Biochemist: The target is a CoA-binding domain-containing protein from a Planctomycetota bacterium.

Target sequence: MSRGTTVKPRRVAVLGASPDEGKPSHQAVVRYVAAGWTVWPVRPDGAAVAHVPSVRSLADLPEPPDLICVYLNPRRALGELDAIVATGCKILWLNPGADSNADGGATLVAAATARGLRVIEACTLVVLSWGDPWEVANDPSKIATA

Starting binder: QLTPKERLKEMEEGFKLMEQQLDEAGGNPSKPHWAQKRQMKRLIAKHHKRVKREEKKKKKKKKKKQ

This is the structural model for those sequences.
Amino acid sequence: MSRGTTVKPRRVAVLGASPDEGKPSHQAVVRYVAAGWTVWPVRPDGAAVAHVPSVRSLADLPEPPDLICVYLNPRRALGELDAIVATGCKILWLNPGADSNADGGATLVAAATARGLRVIEACTLVVLSWGDPWEVANDPSKIATA
Amino acid sequence: QLTPKERLKEMEEGFKLMEQQLDEAGGNPSKPHWAQKRQMKRLIAKHHKRVKREEKKKKKKKKKKQ
Repeated sequence: MSRGTTVKPRRVAVLGASPDEGKPSHQAVVRYVAAGWTVWPVRPDGAAVAHVPSVRSLADLPEPPDLICVYLNPRRALGELDAIVATGCKILWLNPGADSNADGGATLVAAATARGLRVIEACTLVVLSWGDPWEVANDPSKIATA
Repeated sequence: QLTPKERLKEMEEGFKLMEQQLDEAGGNPSKPHWAQKRQMKRLIAKHHKRVKREEKKKKKKKKKKQ
């Protein structure tokens, strides 16, 4: 048995991950993997993303994620809110477009907050470019410290 | 560990992907996303200055060795 610290990787579900390499939601999977996270792309069609096996729904996750990273418009994300809460995850990360005000972003943020979720409204790819999304999720003031 | 130049490149790539997301959202991102964009512009500008100084120091050191 190793005497070194074995730290279980942080777990992220990427809701709305795209198999298209040109999409930011694809690159989020790539960059979270590169950062040492366990990554679960979530797609109804079950298609792999960046060679990472996906699950078809949040209900199929093997364990609670530490973070749910969202690339759905607010109406679709709102429709997932019960499933999000049911995962046991307490942190909802809304990337650009996922909290758009014209599409009900304020309603989504209010509903998620009322359910006890901590909502982060930031581009996760920018944070990954200089820092640790987990530190930002636990202290949003770190969003500007690179 | 990334060098300052490598870090700057990573930051610029992440910013480009953020700009793509903002454009795809139809120009109506939330207030926090606009704030992050402004903050990231400032951080990139600061990092450019750091890289420029480090490149200048490397050129000076290289000239001394010649």

Structural biologist: All structures and binding effects here are model predictions, untested by experiment.

Biochemist: Do the binder mutations R7Y and N28Y sacrifice predicted binding strength? R7, in helix 1, hydrogen-bonds to the backbone of target S129, and loop residue N28 grazes target S100 and N101.

Structural biologist: Yes, predicted strength falls sharply, and no reliable pose emerges. Either bulky ring could be responsible.

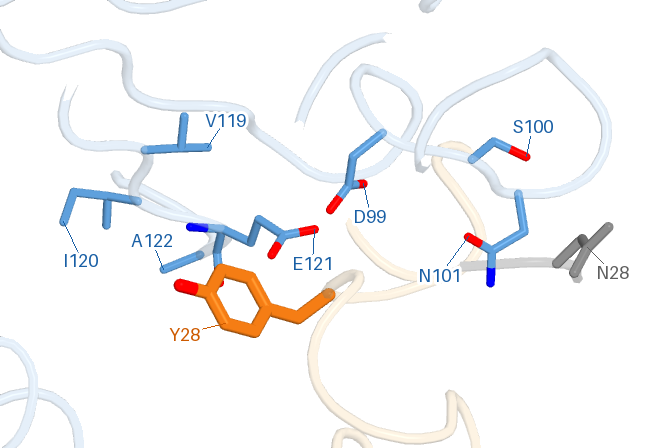
N28Y near target S100 and N101, laid onto the earlier pose, with the old side chain gray, the new one orange and target residues blue. Here and below, any dashes link polar atoms that lie close in one sampled model; some don't hold up in repeat predictions, and the text doesn't count them.

Biochemist: My colleague thinks the design with M11R, E13M, E24Q and N28R is predicted to bind more poorly than the starting design. Is that true? M11 rests on target S129 and W130, E13 pairs with target R31, and E24 and N28 make only glancing contact.

Structural biologist: Yes, predicted binding is far worse, with no dependable placement. Removing an acid and adding positive charge may suit the surface around target R31 poorly.

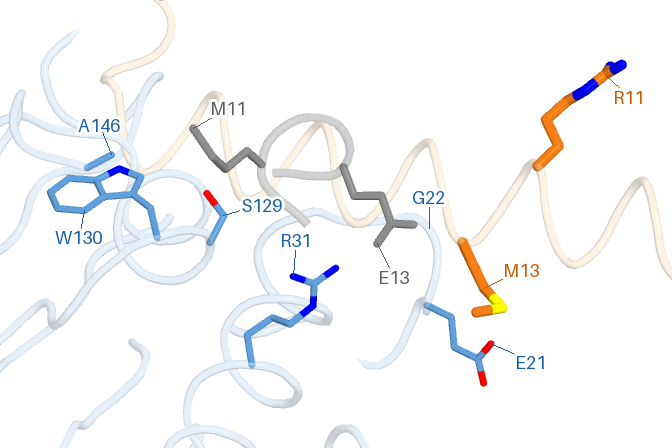
M11R and E13M with target R31, S129 and W130, laid onto the earlier pose.

Biochemist: What is the impact of E10D, E13Q, Q21M and Q36M? Both glutamates form salt bridges with target R31, and Q21 touches target P24 and P96. Q36, in helix 2, lies against target A122, C123 and V126 and hydrogen-bonds to C123's backbone.

Structural biologist: Strongly negative in the model, leaving the pose uncertain. Aspartate is shorter, glutamine is uncharged and methionine lacks the amide, so several polar contacts may suffer together.

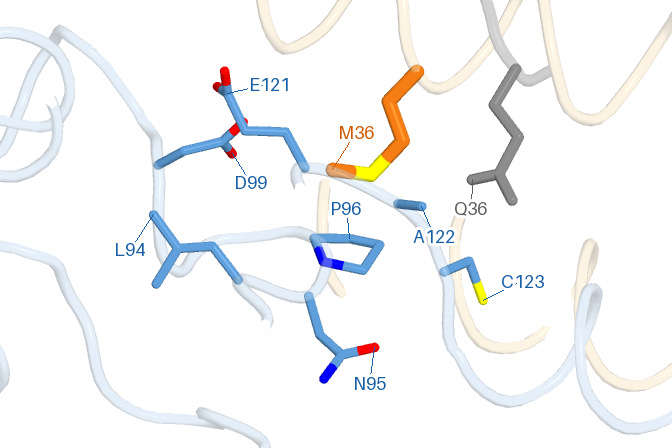
Q36M near target E121, A122 and C123.

Biochemist: I'm deciding whether to order P29V. This loop proline has no consistent target contact. Is predicted binding better or worse?

Structural biologist: Better in the model, making this the current lead. V29 settles against target P96, probably helping by covering that nonpolar ring.

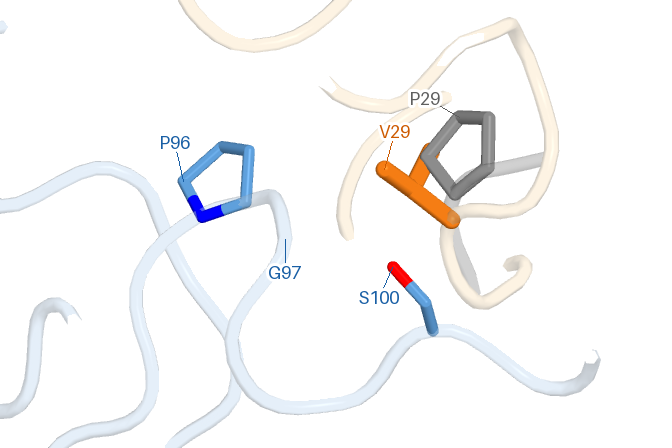
P29V near target P96, G97 and S100.

Biochemist: Does M18I cost computed binding strength? M18, in helix 1, sits against target C123 and V126.

Structural biologist: Yes, the predicted loss is large, with no convincing pose. Isoleucine branches close to the backbone and may fit less easily in this particular design, but the contacts don't establish why.

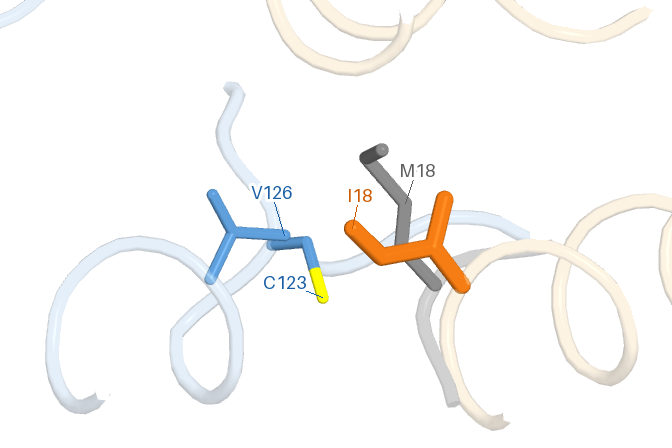
M18I beside target C123 and V126.

Biochemist: Is my colleague right that P32A with Q36N is predicted to bind more poorly than the current lead? P32 starts helix 2 against target E121. Q36 bonds to the target's C123 backbone and touches A122, V126 and I143.

Structural biologist: Yes, modelled binding is much weaker. A32 only brushes E121. N36 still touches I143 but bonds to E121's backbone instead, and binder Q39 loses target A144. Shortening both residues may unsettle helix 2 here.

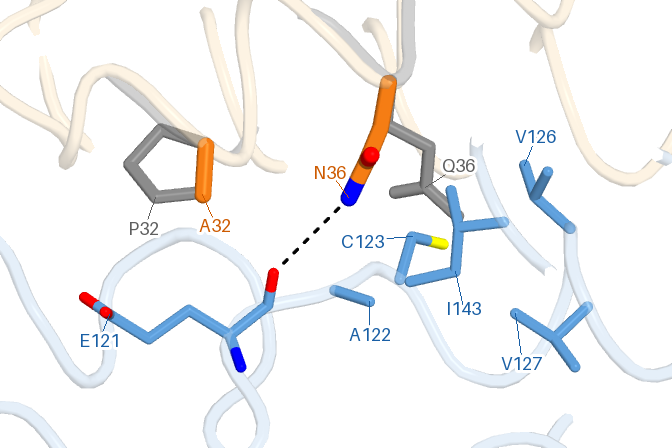
P32A and Q36N near target E121, C123, V126 and I143.

Biochemist: How would you describe E10V, L17F, L22R and A25P together? E10 pairs with target R31, L17 lies on target Q27 and L125, L22 touches target P96, and A25 skims target G97 and S100.

Structural biologist: Very negative, the model suggests, and the pose is unresolved. Proline may distort the end of helix 1, and arginine may suit P96 poorly, but neither is isolated.

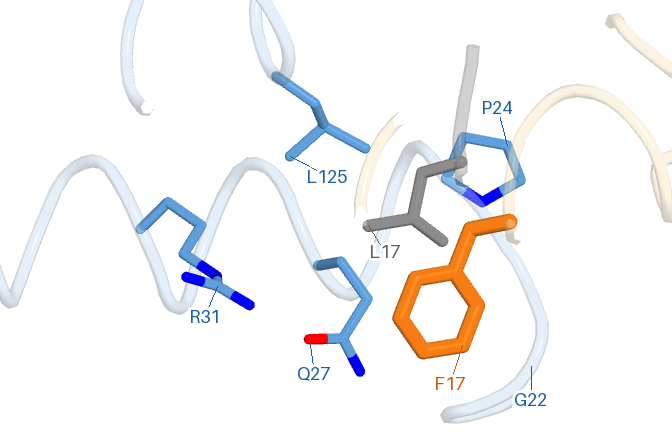
L17F near target P24, Q27 and L125.

Biochemist: I might order the design with E10R, G14I, Q36F and L43Q. Is it predicted to bind better or worse? E10 pairs with target R31, G14 grazes target L125 and V126, Q36 bonds to target C123, and L43 rests on target W130.

Structural biologist: Far worse, by prediction, without a trustworthy pose. R10 could repel R31, while isoleucine and phenylalanine could crowd the area around V126.

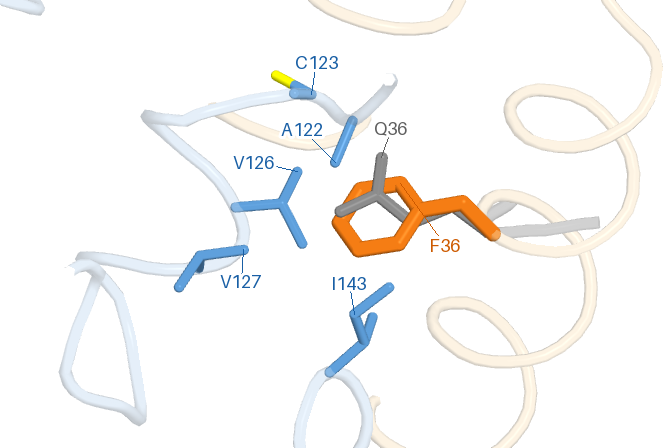
Q36F near target A122, C123, V126 and I143.

Biochemist: Do M18K and L43K sacrifice predicted strength? M18 covers target C123 and V126, and L43 touches target W130.

Structural biologist: Yes, computed binding drops steeply, and the binder finds no clear position. Burying charge against those nonpolar residues is probably costly.

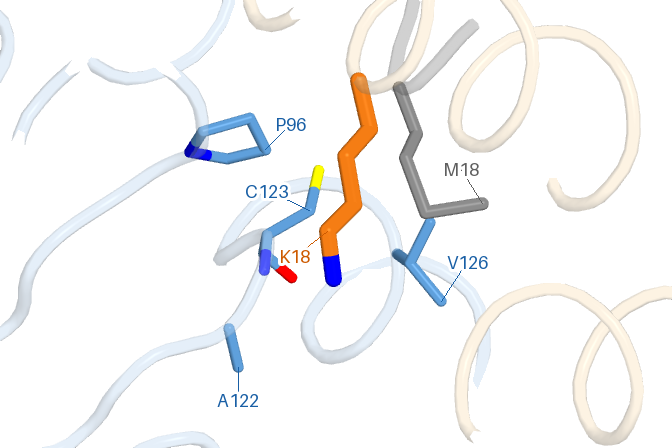
M18K near target C123 and V126, laid onto the earlier pose.

Biochemist: My colleague expects M18K with L43A, replacing those same contacts, to trail the current lead. Your opinion?

Structural biologist: It is predicted to trail badly, again with no settled pose. The shared K18 is a natural suspect, though both designs also give up L43.

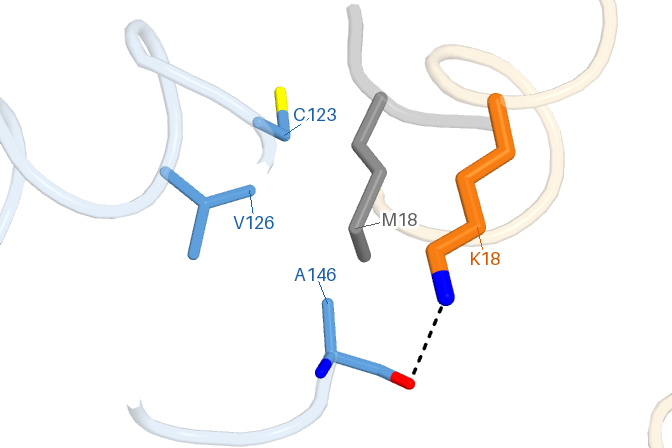
M18K beside target C123 and V126.

Biochemist: What effect do R7H and L22I have? R7 bonds to the backbone of target S129, and L22 leans on target P96.

Structural biologist: A positive one in the model, so this becomes the current lead. H7 keeps the bond, and I22 only skims P96. Binder L17 now reaches target P24, and binder N28's backbone bonds to target S100. Subtle repositioning may explain the gain, which can't be credited to either mutation alone.

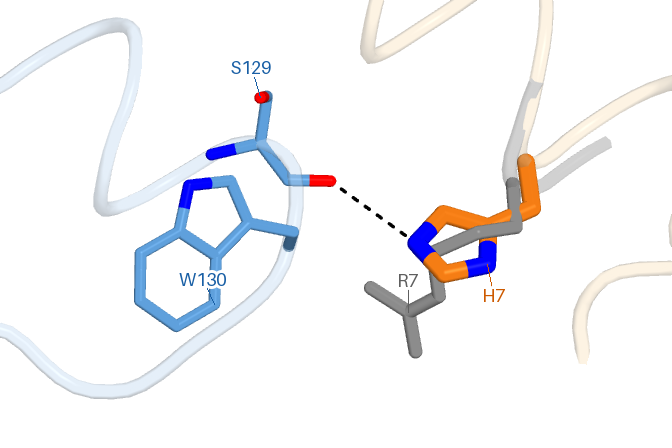
R7H beside target S129 and W130.

Biochemist: If I order M18V with Q39W, is the expected binding better or worse? M18 contacts target C123 and V126, and Q39, in helix 2, contacts target A144.

Structural biologist: Much worse, according to the prediction. V18 keeps both partners. W39 spreads over target W130, A144 and A146 and bonds to A144's backbone, while binder L43 loses A146. The ring may displace L43, or valine may fill its space poorly. Added contacts don't guarantee improvement.

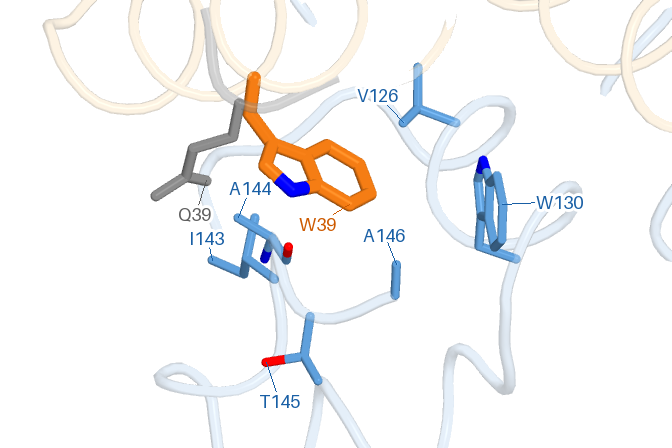
Q39W among target W130, A144 and A146.

Biochemist: Do H7R, L17F, P32A and M40Q give up modelled strength? H7 bonds to target S129, L17 touches target P24, Q27 and L125, P32 touches target E121, and M40 lies on target V126 and W130.

Structural biologist: No, predicted strength improves, and this is now the current lead. R7, F17 and A32 keep those partners. Q40 stays on V126 and hydrogen-bonds to S129 and W130, while binder Q39 gains a bond to target A144's backbone. The new polar contacts and larger ring plausibly help, though their shares are unknown. L17F and P32A both appeared in losing designs, so those losses did not rule them out.

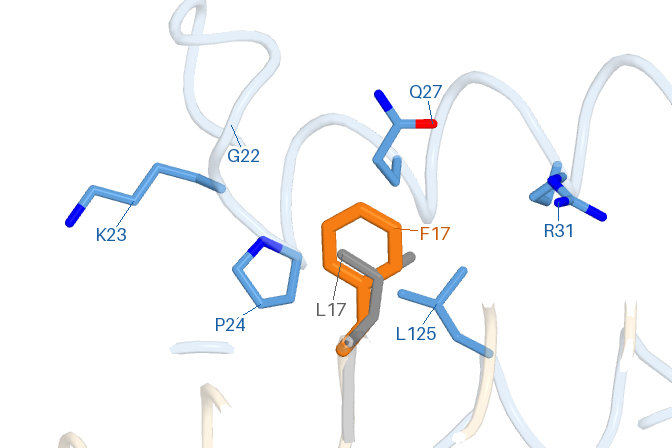
L17F among target P24, Q27 and L125.

Biochemist: Is it true, as my colleague thinks, that E10L, G14A, M18L and Q40E weaken computed binding? E10 pairs with target R31, G14 and M18 lie by target C123 and V126, and Q40 bonds to target S129 and W130.

Structural biologist: No, predicted binding is comparable, so the current lead stays. L10 loses the salt bridge, and E40 keeps the W130 bond but loses S129. A14 nestles against target L125 and V126, and L18 keeps methionine's partners. Extra nonpolar contact may offset the polar losses.

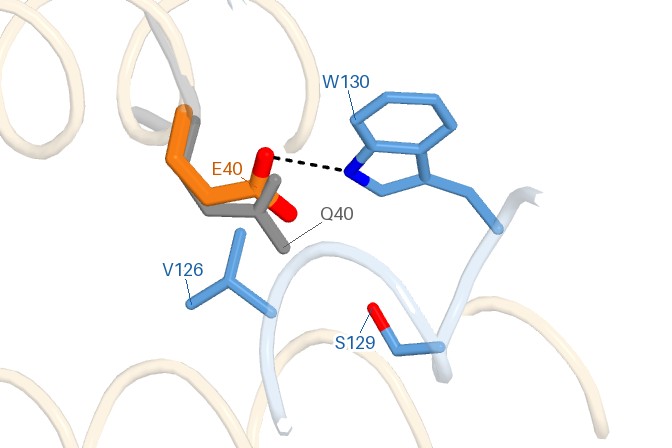
Q40E near target V126, S129 and W130.

Biochemist: What about the impact of E10L with M18I? These replace the salt bridge to target R31 and the methionine on target C123 and V126.

Structural biologist: Negligible, the model says. L10 rests on target S129, and I18 retains both partners. M18I was very damaging earlier, so perhaps the current lead's other contacts make it more forgiving.

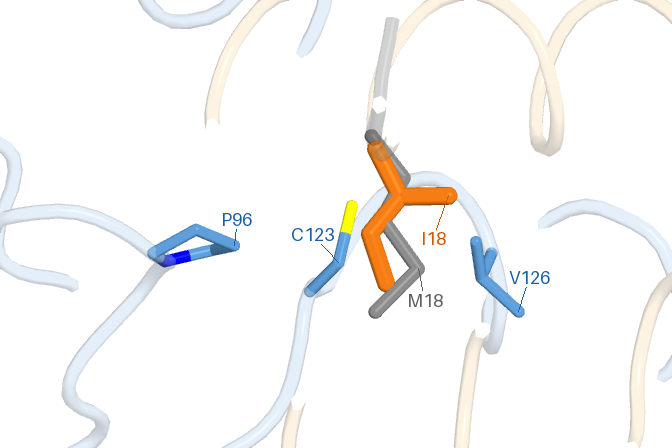
M18I near target P96, C123 and V126.

Biochemist: I'm considering ordering E10L with K64P. E10 pairs with target R31, while K64, near the binder's end, has no lasting contact. Better or worse?

Structural biologist: Neither; expected binding is about the same. L10 lies against R31 and target S129, and P64 stays uninvolved. Binder E13 loses its salt bridge too, suggesting that this design doesn't depend on charge pairing with R31.

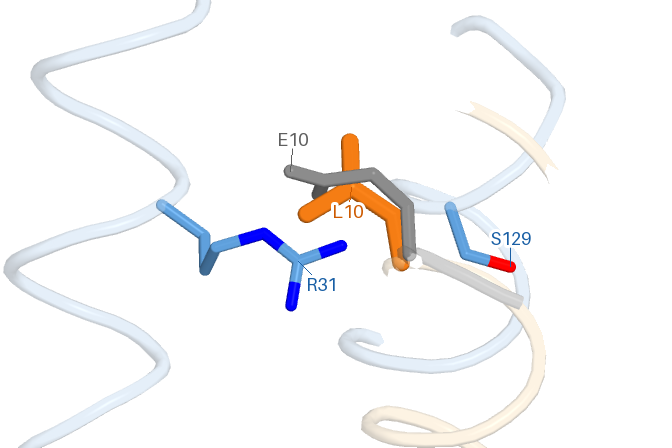
E10L beside target R31 and S129.

Biochemist: Do M18I and Q36N sacrifice computed strength? M18 touches target C123 and V126, while Q36 bonds to C123's backbone and touches target A122, V126 and I143.

Structural biologist: No, predicted strength is preserved. I18 keeps its partners, and binder L43 gains target W130. N36 loses V126 and I143 but holds A122 and the C123 bond. Keeping that bond may be why asparagine fares better than before.

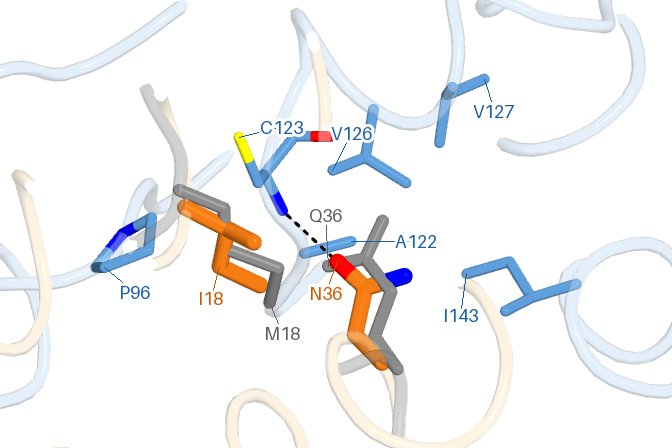
M18I and Q36N near target A122, C123 and V126.

Biochemist: My colleague suspects that M18F, replacing the methionine on target C123 and V126, is predicted to bind more poorly than the current lead. Do you agree?

Structural biologist: No, modelled binding is similar. F18 keeps both partners and reaches target P96, and binder H33 gains a bond to target A122's backbone. However, binder S30 and H33 lose their bonds to target D99, and binder N28 loses target S100. Gains and losses seem to cancel.

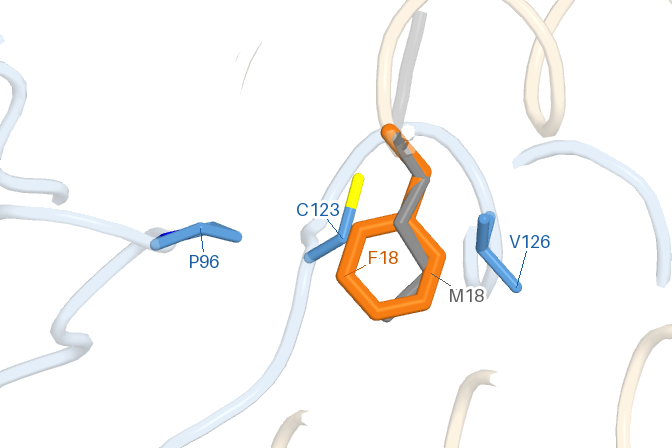
M18F among target P96, C123 and V126.

Biochemist: Which design is best overall?

Structural biologist: The one carrying L17F, L22I, P29V, P32A and M40Q, with R7 restored. It has a confident modelled interface and is predicted to bind far better than the starting design.

Final binder: QLTPKERLKEMEEGFKFMEQQIDEAGGNVSKAHWAQKRQQKRLIAKHHKRVKREEKKKKKKKKKKQ

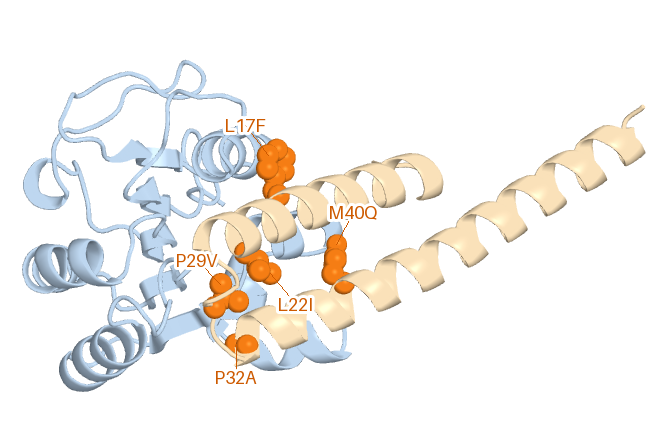
The final complex, with the target pale blue, the binder pale orange and side chains that differ from the start as orange spheres.

Biochemist: So what does this target want from a binder?

Structural biologist: The predictions favor nonpolar packing framed by hydrogen bonds. On helix 1, that means a hydrophobic residue at 17, such as phenylalanine, for target P24, Q27 and L125, and another at 18 for target C123 and V126. Methionine is the safest choice at 18, though the best design tolerates leucine, isoleucine or phenylalanine. Position 7 can bond to target S129 through arginine or histidine. In the loop, valine at 29 on target P96 is the only gain traced to a single mutation.

On helix 2, they favor an amide at 36 bonding to target C123's backbone, and a polar residue at 40 that reaches target W130. Binder H33 sits among target L94, P96, D99 and E121, though no mutation tests it. The salt bridges to target R31 appear dispensable in the best design.

The predictions disfavor lysine at 18, large side chains at binder positions 14, 28, 36 and 39, and added positive charge near target R31, though each appears only alongside other mutations.